# Designing a minibinder for a DUF3828 protein

The target is a DUF3828 domain-containing protein from Enterobacterales.

Target sequence: MRALLLVSLLLMSCITHAQTPEATVRDFYHFYLTDFVADNHENPLNSAKMQQYVAKETLTRLKTIQDIEEQEIVDADYFTYCQDYAAEWIPALDVGTARDDAGGKVLDVWLGIQDGKKLKLRDYLRQEDGNWKIYRVVDVSNGFEQNIFDDNAISAARAHAATLSQH

Starting binder: MTAVEISIRYARRRLDQGFKNIIKNPDVSEEYVYERLSKLMNRLKAEGALSKLSEEEKEKIKQGFLDEFIEKFREYKAQ

Predicted starting complex, target first:
């Protein structure tokens, strides 16, 4: 009985050390923007750090889409909705309070952009193996979503790419 | 179009979008524009842009794009 209780307390202690949704998102964007500024020449989608913060299905879909020539599903960075970022955006990062959404969490993110205006994003999170992971990002400022979960769009992009290579 | 030509068109479009965003600040230097576009190109290459080309060919295309956009920047500043 005492050994079972001690094991339970250790397991609960491990659970209480898991990051909150807010901390997960803040740490992700800090990592993601820093990685760009460092200019390391590696695809960030293959980084072990991405697996720490981003849902497995999301990473798989993004990698699939990246390999389709001339796809228009992801036409800007999926996590920032921008083409480039500056080091000045890192200290300007603002992460909102998480709220419930369909069994997961959702929160807003404000990125510093040039001319002093911030871009408002919305990040959706779900748990994988007891850890919060980002699975979906929406551009709230422009009312736009790069819909990586649209299987018809992916199939159409693959079919289109196949016609381009028939030379 | 070949797959190579399509990949080149894609990379140019992404750089043009980044360039337009960078020059919204009228006080940026030519060196700053070059550095930001170079990093964007490096990220695009890392994501698989130009993947069917050799590393030498990729670097040649990257430098050609940077030269193109720096000339565009100089013309913009001369107005």
């Amino acid at each position: 009985m005492r050994a079972l209780l001690l094991v339970s307390l250790l397991l609960m202690s491990c659970i209480t050390h898991a990051q909150t949704p807010e901390a997960t998102v803040r740490d992700f964007y800090h990592f993601y923007l820093t990685d760009f500024v460092a200019d390391n020449h590696e695809n960030p989608l293959n980084s072990a750090k991405m697996q720490q913060y981003v849902a497995k299905e999301t990473l798989t879909r993004l990698k699939t889409i990246q390999d389709i020539e001339e796809q228009e599903i992801v036409d800007a960075d999926y996590f920032t909705y921008c083409q480039d970022y500056a080091a000045e955006w890192i200290p300007a990062l603002d992460v909102g309070t998480a709220r419930d959404d369909a069994g997961g969490k959702v929160l807003d993110v404000w990125l510093g952009i040039q001319d002093g205006k911030k871009l408002k994003l919305r990040d959706y999170l779900r748990q994988e193996d007891g850890n919060w992971k980002i699975y979906r990002v929406v551009d709230v400022s422009n009312g736009f979503e790069q819909n990586i979960f649209d299987d018809n769009a992916i199939s159409a992009a693959r079919a289109h790419a196949a016609t381009l290579s028939q030379h | 179009m070949t797959a190579v030509e399509i990949s080149i068109r894609y990379a140019r479009r992404r750089l043009d979008q980044g360039f337009k965003n960078i020059i919204k600040n009228p006080d940026v230097s030519e060196e700053y524009v070059y550095e930001r576009l170079s990093k964007l190109m490096n990220r695009l290459k890392a994501e698989g842009a130009l993947s069917k080309l050799s590393e030498e060919e990729k670097e040649k295309i990257k430098q050609g794009f940077l030269d193109e956009f720096i000339e565009k920047f100089r013309e913009y500043k001369a107005q």

Every structure and binding effect here is predicted by computer rather than measured.

## Mutant 1

Q: Binder R14, in helix 1, lies against target D75 and A76 and hydrogen-bonds to Q83, which binder L40 touches from helix 2. Tighter or looser binding after R14M and L40F?

A: Looser, by prediction, and no reliable complex emerges. Methionine cannot replace arginine's charge or hydrogen bonding, though phenylalanine's bulk may also matter.

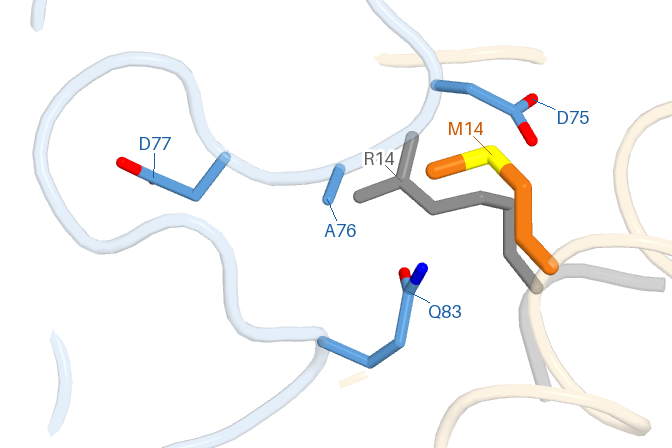
R14M overlaid on the earlier pose, with the old side chain gray, the new one orange, and target D75, A76, D77 and Q83 blue. Each close-up shows one of several predicted models, with close polar atoms joined by dashes; the description keeps to bonds found in a majority of the models.

## Mutant 2

Q: In helix 1, binder R13 forms a salt bridge with target D75, and binder I22 touches target D84. What consequence do R13I and I22V have?

A: Predicted binding weakens, and the binder's placement becomes uncertain. Losing a charge pair on this acidic surface is a plausible cause.

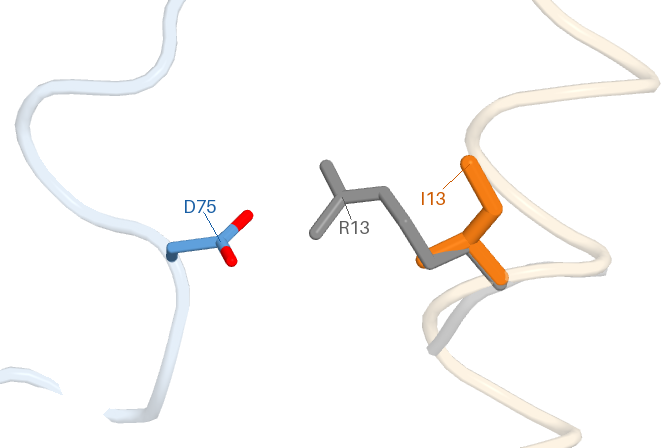
R13I overlaid on the earlier pose, beside target D75.

## Mutant 3

Q: Binder Y10, in helix 1, grazes target Q71, V74 and D75, while binder L40 rests on target Q83. Do Y10V and L40H improve binding?

A: No, modelled binding is far worse. Without a dependable structure, contacts cannot explain why.

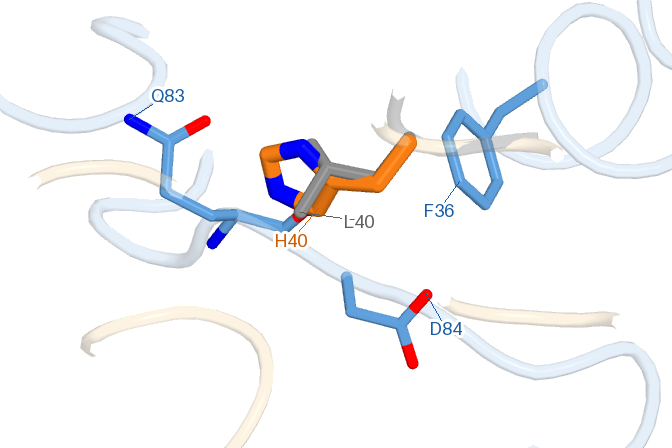
L40H with target F36, Q83 and D84.

## Mutant 4

Q: Binder R9, in helix 1, pairs with target E70, and binder N42, in helix 2, hydrogen-bonds to target D39. The binder's loop residue V28 has no lasting contact. Gain, loss or no change from R9E, V28L and N42Y?

A: A large predicted loss, with no settled binding mode. Reversing the charge at position 9 probably repels target E70, although the other swaps may contribute.

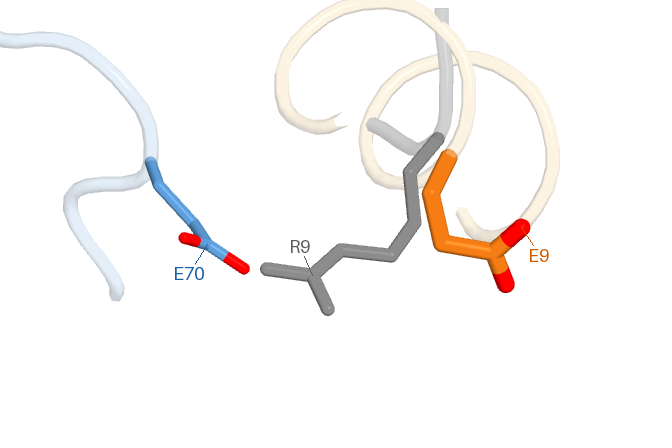
R9E overlaid on the earlier pose, beside target E70.

## Mutant 5

Q: The binder's terminal M1 brushes target L164 and H167, and its helix 1 residue Q17 hydrogen-bonds to target Q83. Are M1A and Q17Y tolerated without loss of affinity?

A: No, expected affinity falls sharply, and the binder cannot be placed reliably. Tyrosine's rigid ring may fit poorly beside target Q83.

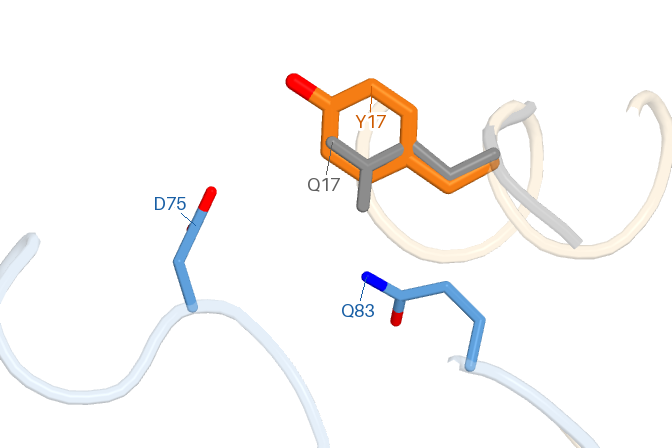
Q17Y overlaid on the earlier pose, near target D75 and Q83.

## Mutant 6

Q: Binder Q17 hydrogen-bonds to target Q83. In helix 2, binder R43 pairs with target D35 and lies against F36 and P44, while binder A46 meets target H41 and E42. What verdict describes the predicted effect of Q17L, R43Q and A46Y?

A: Negligible, so the starting design remains the running best. The binder sits differently, however: L17 meets target Q66, while Q43 and Y46 only skim target Q83 and D84, respectively. The new arrangement may offset the lost contacts.

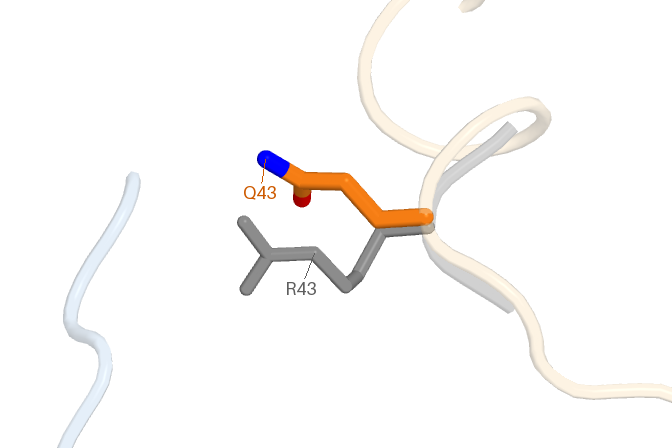
R43Q, with the old binder overlaid on the new pose and no target residue near enough to draw.

## Mutant 7

Q: In helix 1, binder I6 rests against target E70 and L164, and binder G18 grazes target Q83 and D84. Tighter or looser after I6G and G18A?

A: Much tighter, by prediction, and both swaps enter the running best. G6 only brushes target E70, while A18 settles against target Q83. Binder M1 and A3 gain contacts with target E70 and E69, respectively, and a backbone hydrogen bond from binder N21 replaces binder N25's packing at target Q114. Removing bulk may let the helix seat better, and alanine may stabilize it, but neither swap is tested alone.

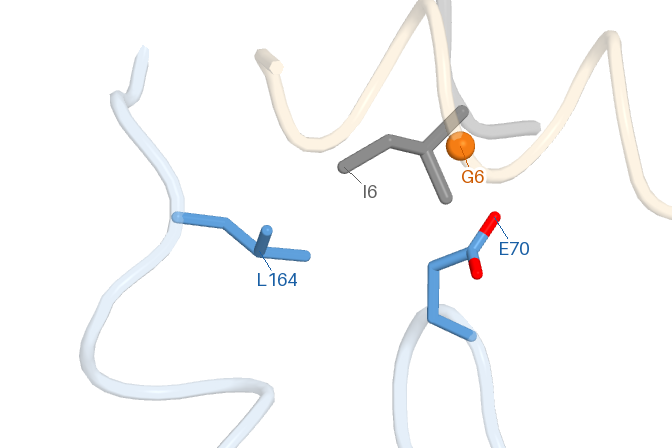
I6G with target E70 and L164.

## Mutant 8

Q: Binder R9 pairs with target E70, and binder N42 now hydrogen-bonds to target D39 and H41. What do R9A and N42L do to binding?

A: Computed binding becomes far weaker. A9 has no lasting contact, and L42 touches the same neighbours without hydrogen bonds. Binder R43 also loses a salt bridge it has by now formed with target D77. Packing alone apparently cannot replace these polar links.

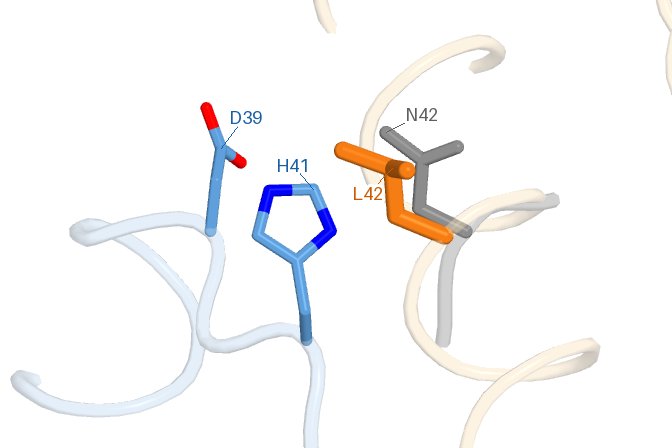
N42L with target D39 and H41.

## Mutant 9

Q: Binder Y10 skims target Q71, V74 and D75, and binder R13 pairs with that same aspartate. Do Y10N and R13N make the binder hold better?

A: No, it is predicted to bind far worse. Neither asparagine keeps a stable contact, and binder R14 loses its hold on target D75 and A76. Helix 2 gains contacts at target N40 and N43, but short, neutral side chains seem to leave helix 1 poorly anchored.

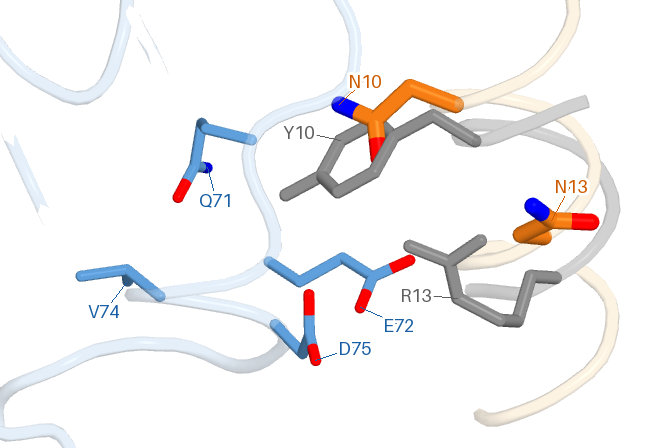
Y10N and R13N with target Q71, E72, V74 and D75.

## Mutant 10

Q: Binder G6 brushes target E70. Binder R14 touches target A76 and hydrogen-bonds to target Q83 and the D75 backbone. Gain, loss or no change from G6S and R14V?

A: A large modelled loss, with no trustworthy pose. Valine, like methionine earlier, cannot supply arginine's hydrogen bonds. That suggests R14 matters, although both tests include a second swap.

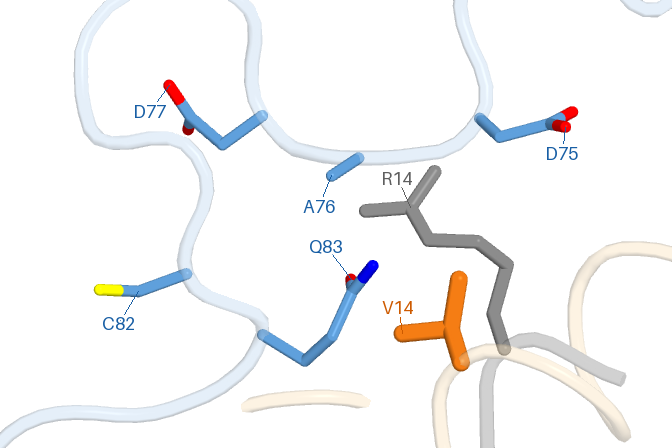
R14V with target D75, A76, D77, C82 and Q83.

## Mutant 11

Q: Binder R9 pairs with target E70, and the binder's loop residue N25 grazes target Q114 and D115. In helix 2, binder R36 pairs with target D84 and leans on W89. Does affinity survive R9A, N25V and R36L?

A: No, predicted affinity drops steeply, and the arrangement is unresolved. Removing a salt bridge from each helix is a likely reason.

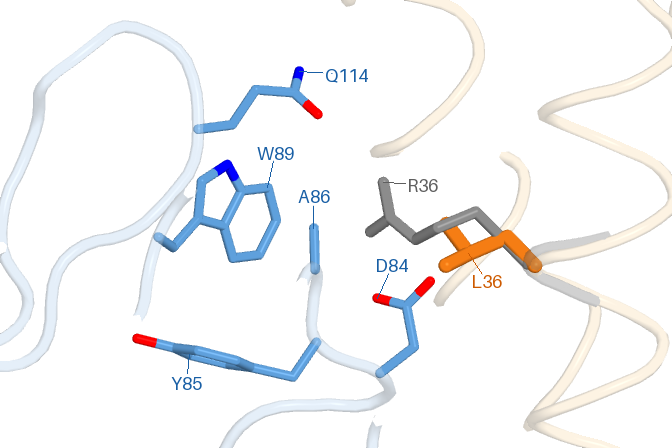
R36L overlaid on the earlier pose, near target D84, Y85, A86, W89 and Q114.

## Mutant 12

Q: Binder R9 pairs with target E70, and binder L40 touches target Q83. What is predicted for R9H and L40H?

A: Decline, and a large one. H9 trades the salt bridge for a hydrogen bond to target E70. H40 touches target F36 and hydrogen-bonds to target D84 and the Q83 backbone. Elsewhere, binder R13 and R36 gain polar links, while binder A3 and N21 lose their contacts. The contacts do not clearly explain the drop, though the new bonds may fail to repay the cost of taking histidine out of water.

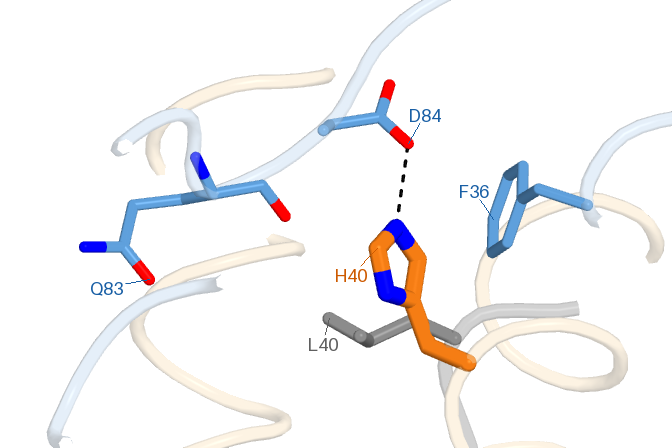
L40H among target F36, Q83 and D84.

## Mutant 13

Q: Near the binder's tip, T2 brushes target L164, S165 and H167. In helix 2, binder K39 hydrogen-bonds to the target's V37 backbone and touches its D39. Tighter or looser after T2I and K39T?

A: Far looser, as modelled. I2 meets target H167, and T39 lies against target F36 and D39, probably too short for the backbone bond. Binder M1 also leaves target E70, and binder R14 loses its bond to the target's D75 backbone.

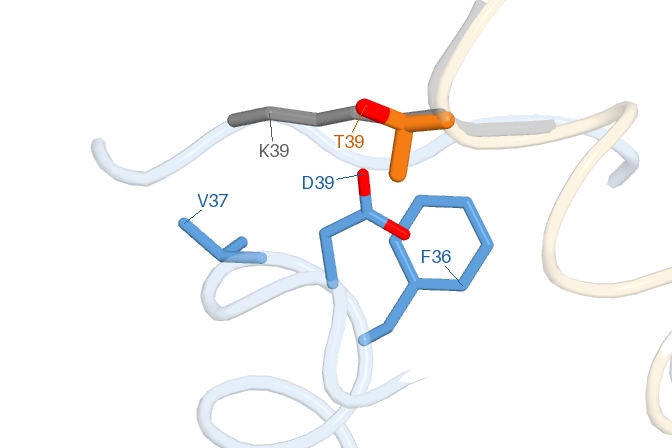
K39T with target F36, V37 and D39.

## Mutant 14

Q: Binder Y10 grazes target Q71, V74 and D75, while binder Q17 and K39 hydrogen-bond to target Q83 and the V37 backbone, respectively. What consequence do Y10E, Q17K and K39R have?

A: Predicted binding strengthens, and all three swaps join the running best. E10 hydrogen-bonds to the target's E70 backbone. K17 forms a salt bridge with target D75 while still touching Q83. R39 lies against target V37 and D39 without the old hydrogen bond, and binder A3 leaves target E69. The new polar links plausibly outweigh these losses, but no single swap can take the credit.

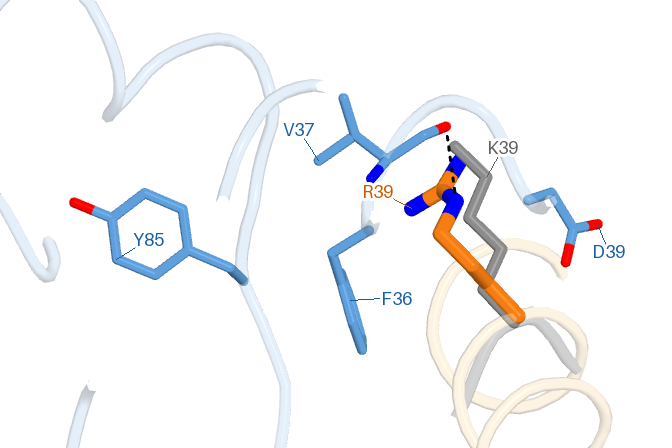
K39R with target F36, V37, D39 and Y85.

## Mutant 15

Q: Binder M1 rests on target E70. Binder R43 hydrogen-bonds to target Y32, pairs with target D77 and lies against F36 and P44. Do M1H and R43F improve binding?

A: No, expected binding is much worse. H1 has no lasting contact, and F43 keeps only the packing against target F36 and P44. Binder R36 also leaves target W89. In this pose, position 43 seems to need arginine's charged tip as well as its hydrocarbon stem.

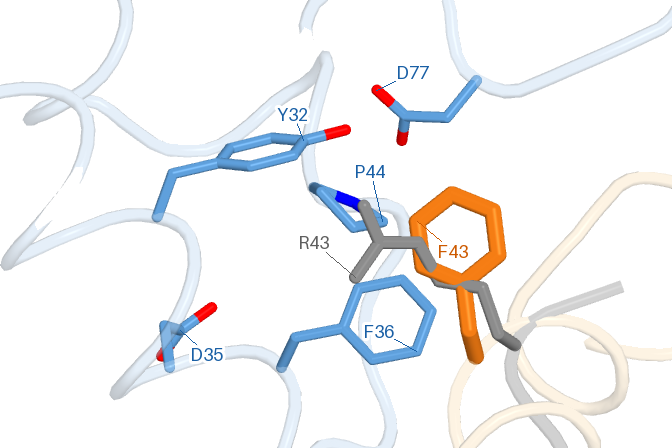
R43F with target Y32, D35, F36, P44 and D77.

## Mutant 16

Q: Binder R39 touches target V37 and D39. Binder E47, in helix 2, meets target Q66 near the similarly charged D77, and the binder's loop residue K52 skims target E69. Gain, loss or no change from R39N, E47G and K52R?

A: A large computed loss, leaving no reliable complex. Shortening residue 39 and putting a flexible glycine in helix 2 may cost more than any relief of charge repulsion returns.

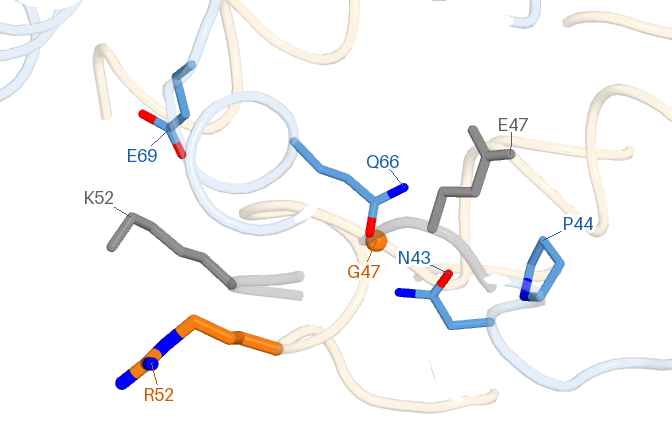
K52R and E47G overlaid on the earlier pose, near target N43, P44, Q66 and E69.

## What this target wants

The overall best is mutant 14, which carries I6G, Y10E, Q17K, G18A and K39R. Its interface is modelled with confidence, and it is predicted to bind far better than the start.

Final binder: MTAVEGSIREARRRLDKAFKNIIKNPDVSEEYVYERLSRLMNRLKAEGALSKLSEEEKEKIKQGFLDEFIEKFREYKAQ

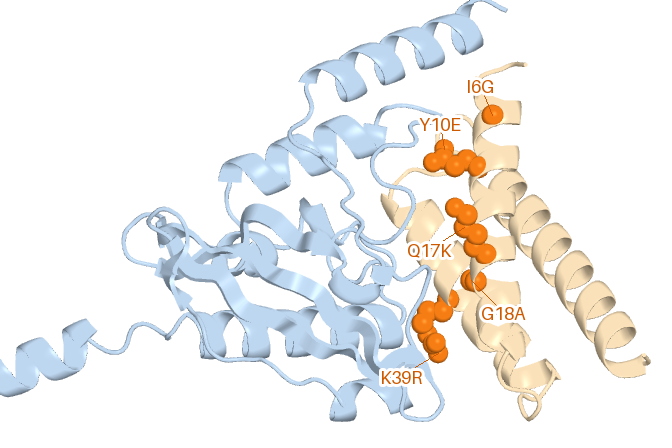
The final complex, with the target pale blue, the binder pale orange and side chains that differ from the start as orange spheres.

The predictions favor long, positive side chains facing this acidic target, though every mutant combines swaps, so single-position lessons are inferences. On binder helix 1, R9 pairs with target E70, while R14 and K17 engage target D75 and Q83. Binder E10 shows that an acid can also fit where it finds a backbone partner. Small residues at binder positions 6 and 18 are favored together.

On binder helix 2, the predictions favor arginine at 36 for target D84 and W89, at 39 for target V37 and D39, and at 43 for target Y32, F36 and D77. They also favor keeping leucine at 40 against target Q83 and D84, and asparagine at 42 to hydrogen-bond with target D39. The binder's own Y32 adds a hydrogen bond to target E88.

The predictions discourage removing or reversing the charges of binder R9, R14 and R36, shortening residue 39, or putting rings at 40. Mutants replacing binder R13 also fare poorly, although it is not among the final design's main contacts. Above all, they disfavor trading polar anchors for hydrophobic side chains, which at best breaks even, and then in a different pose.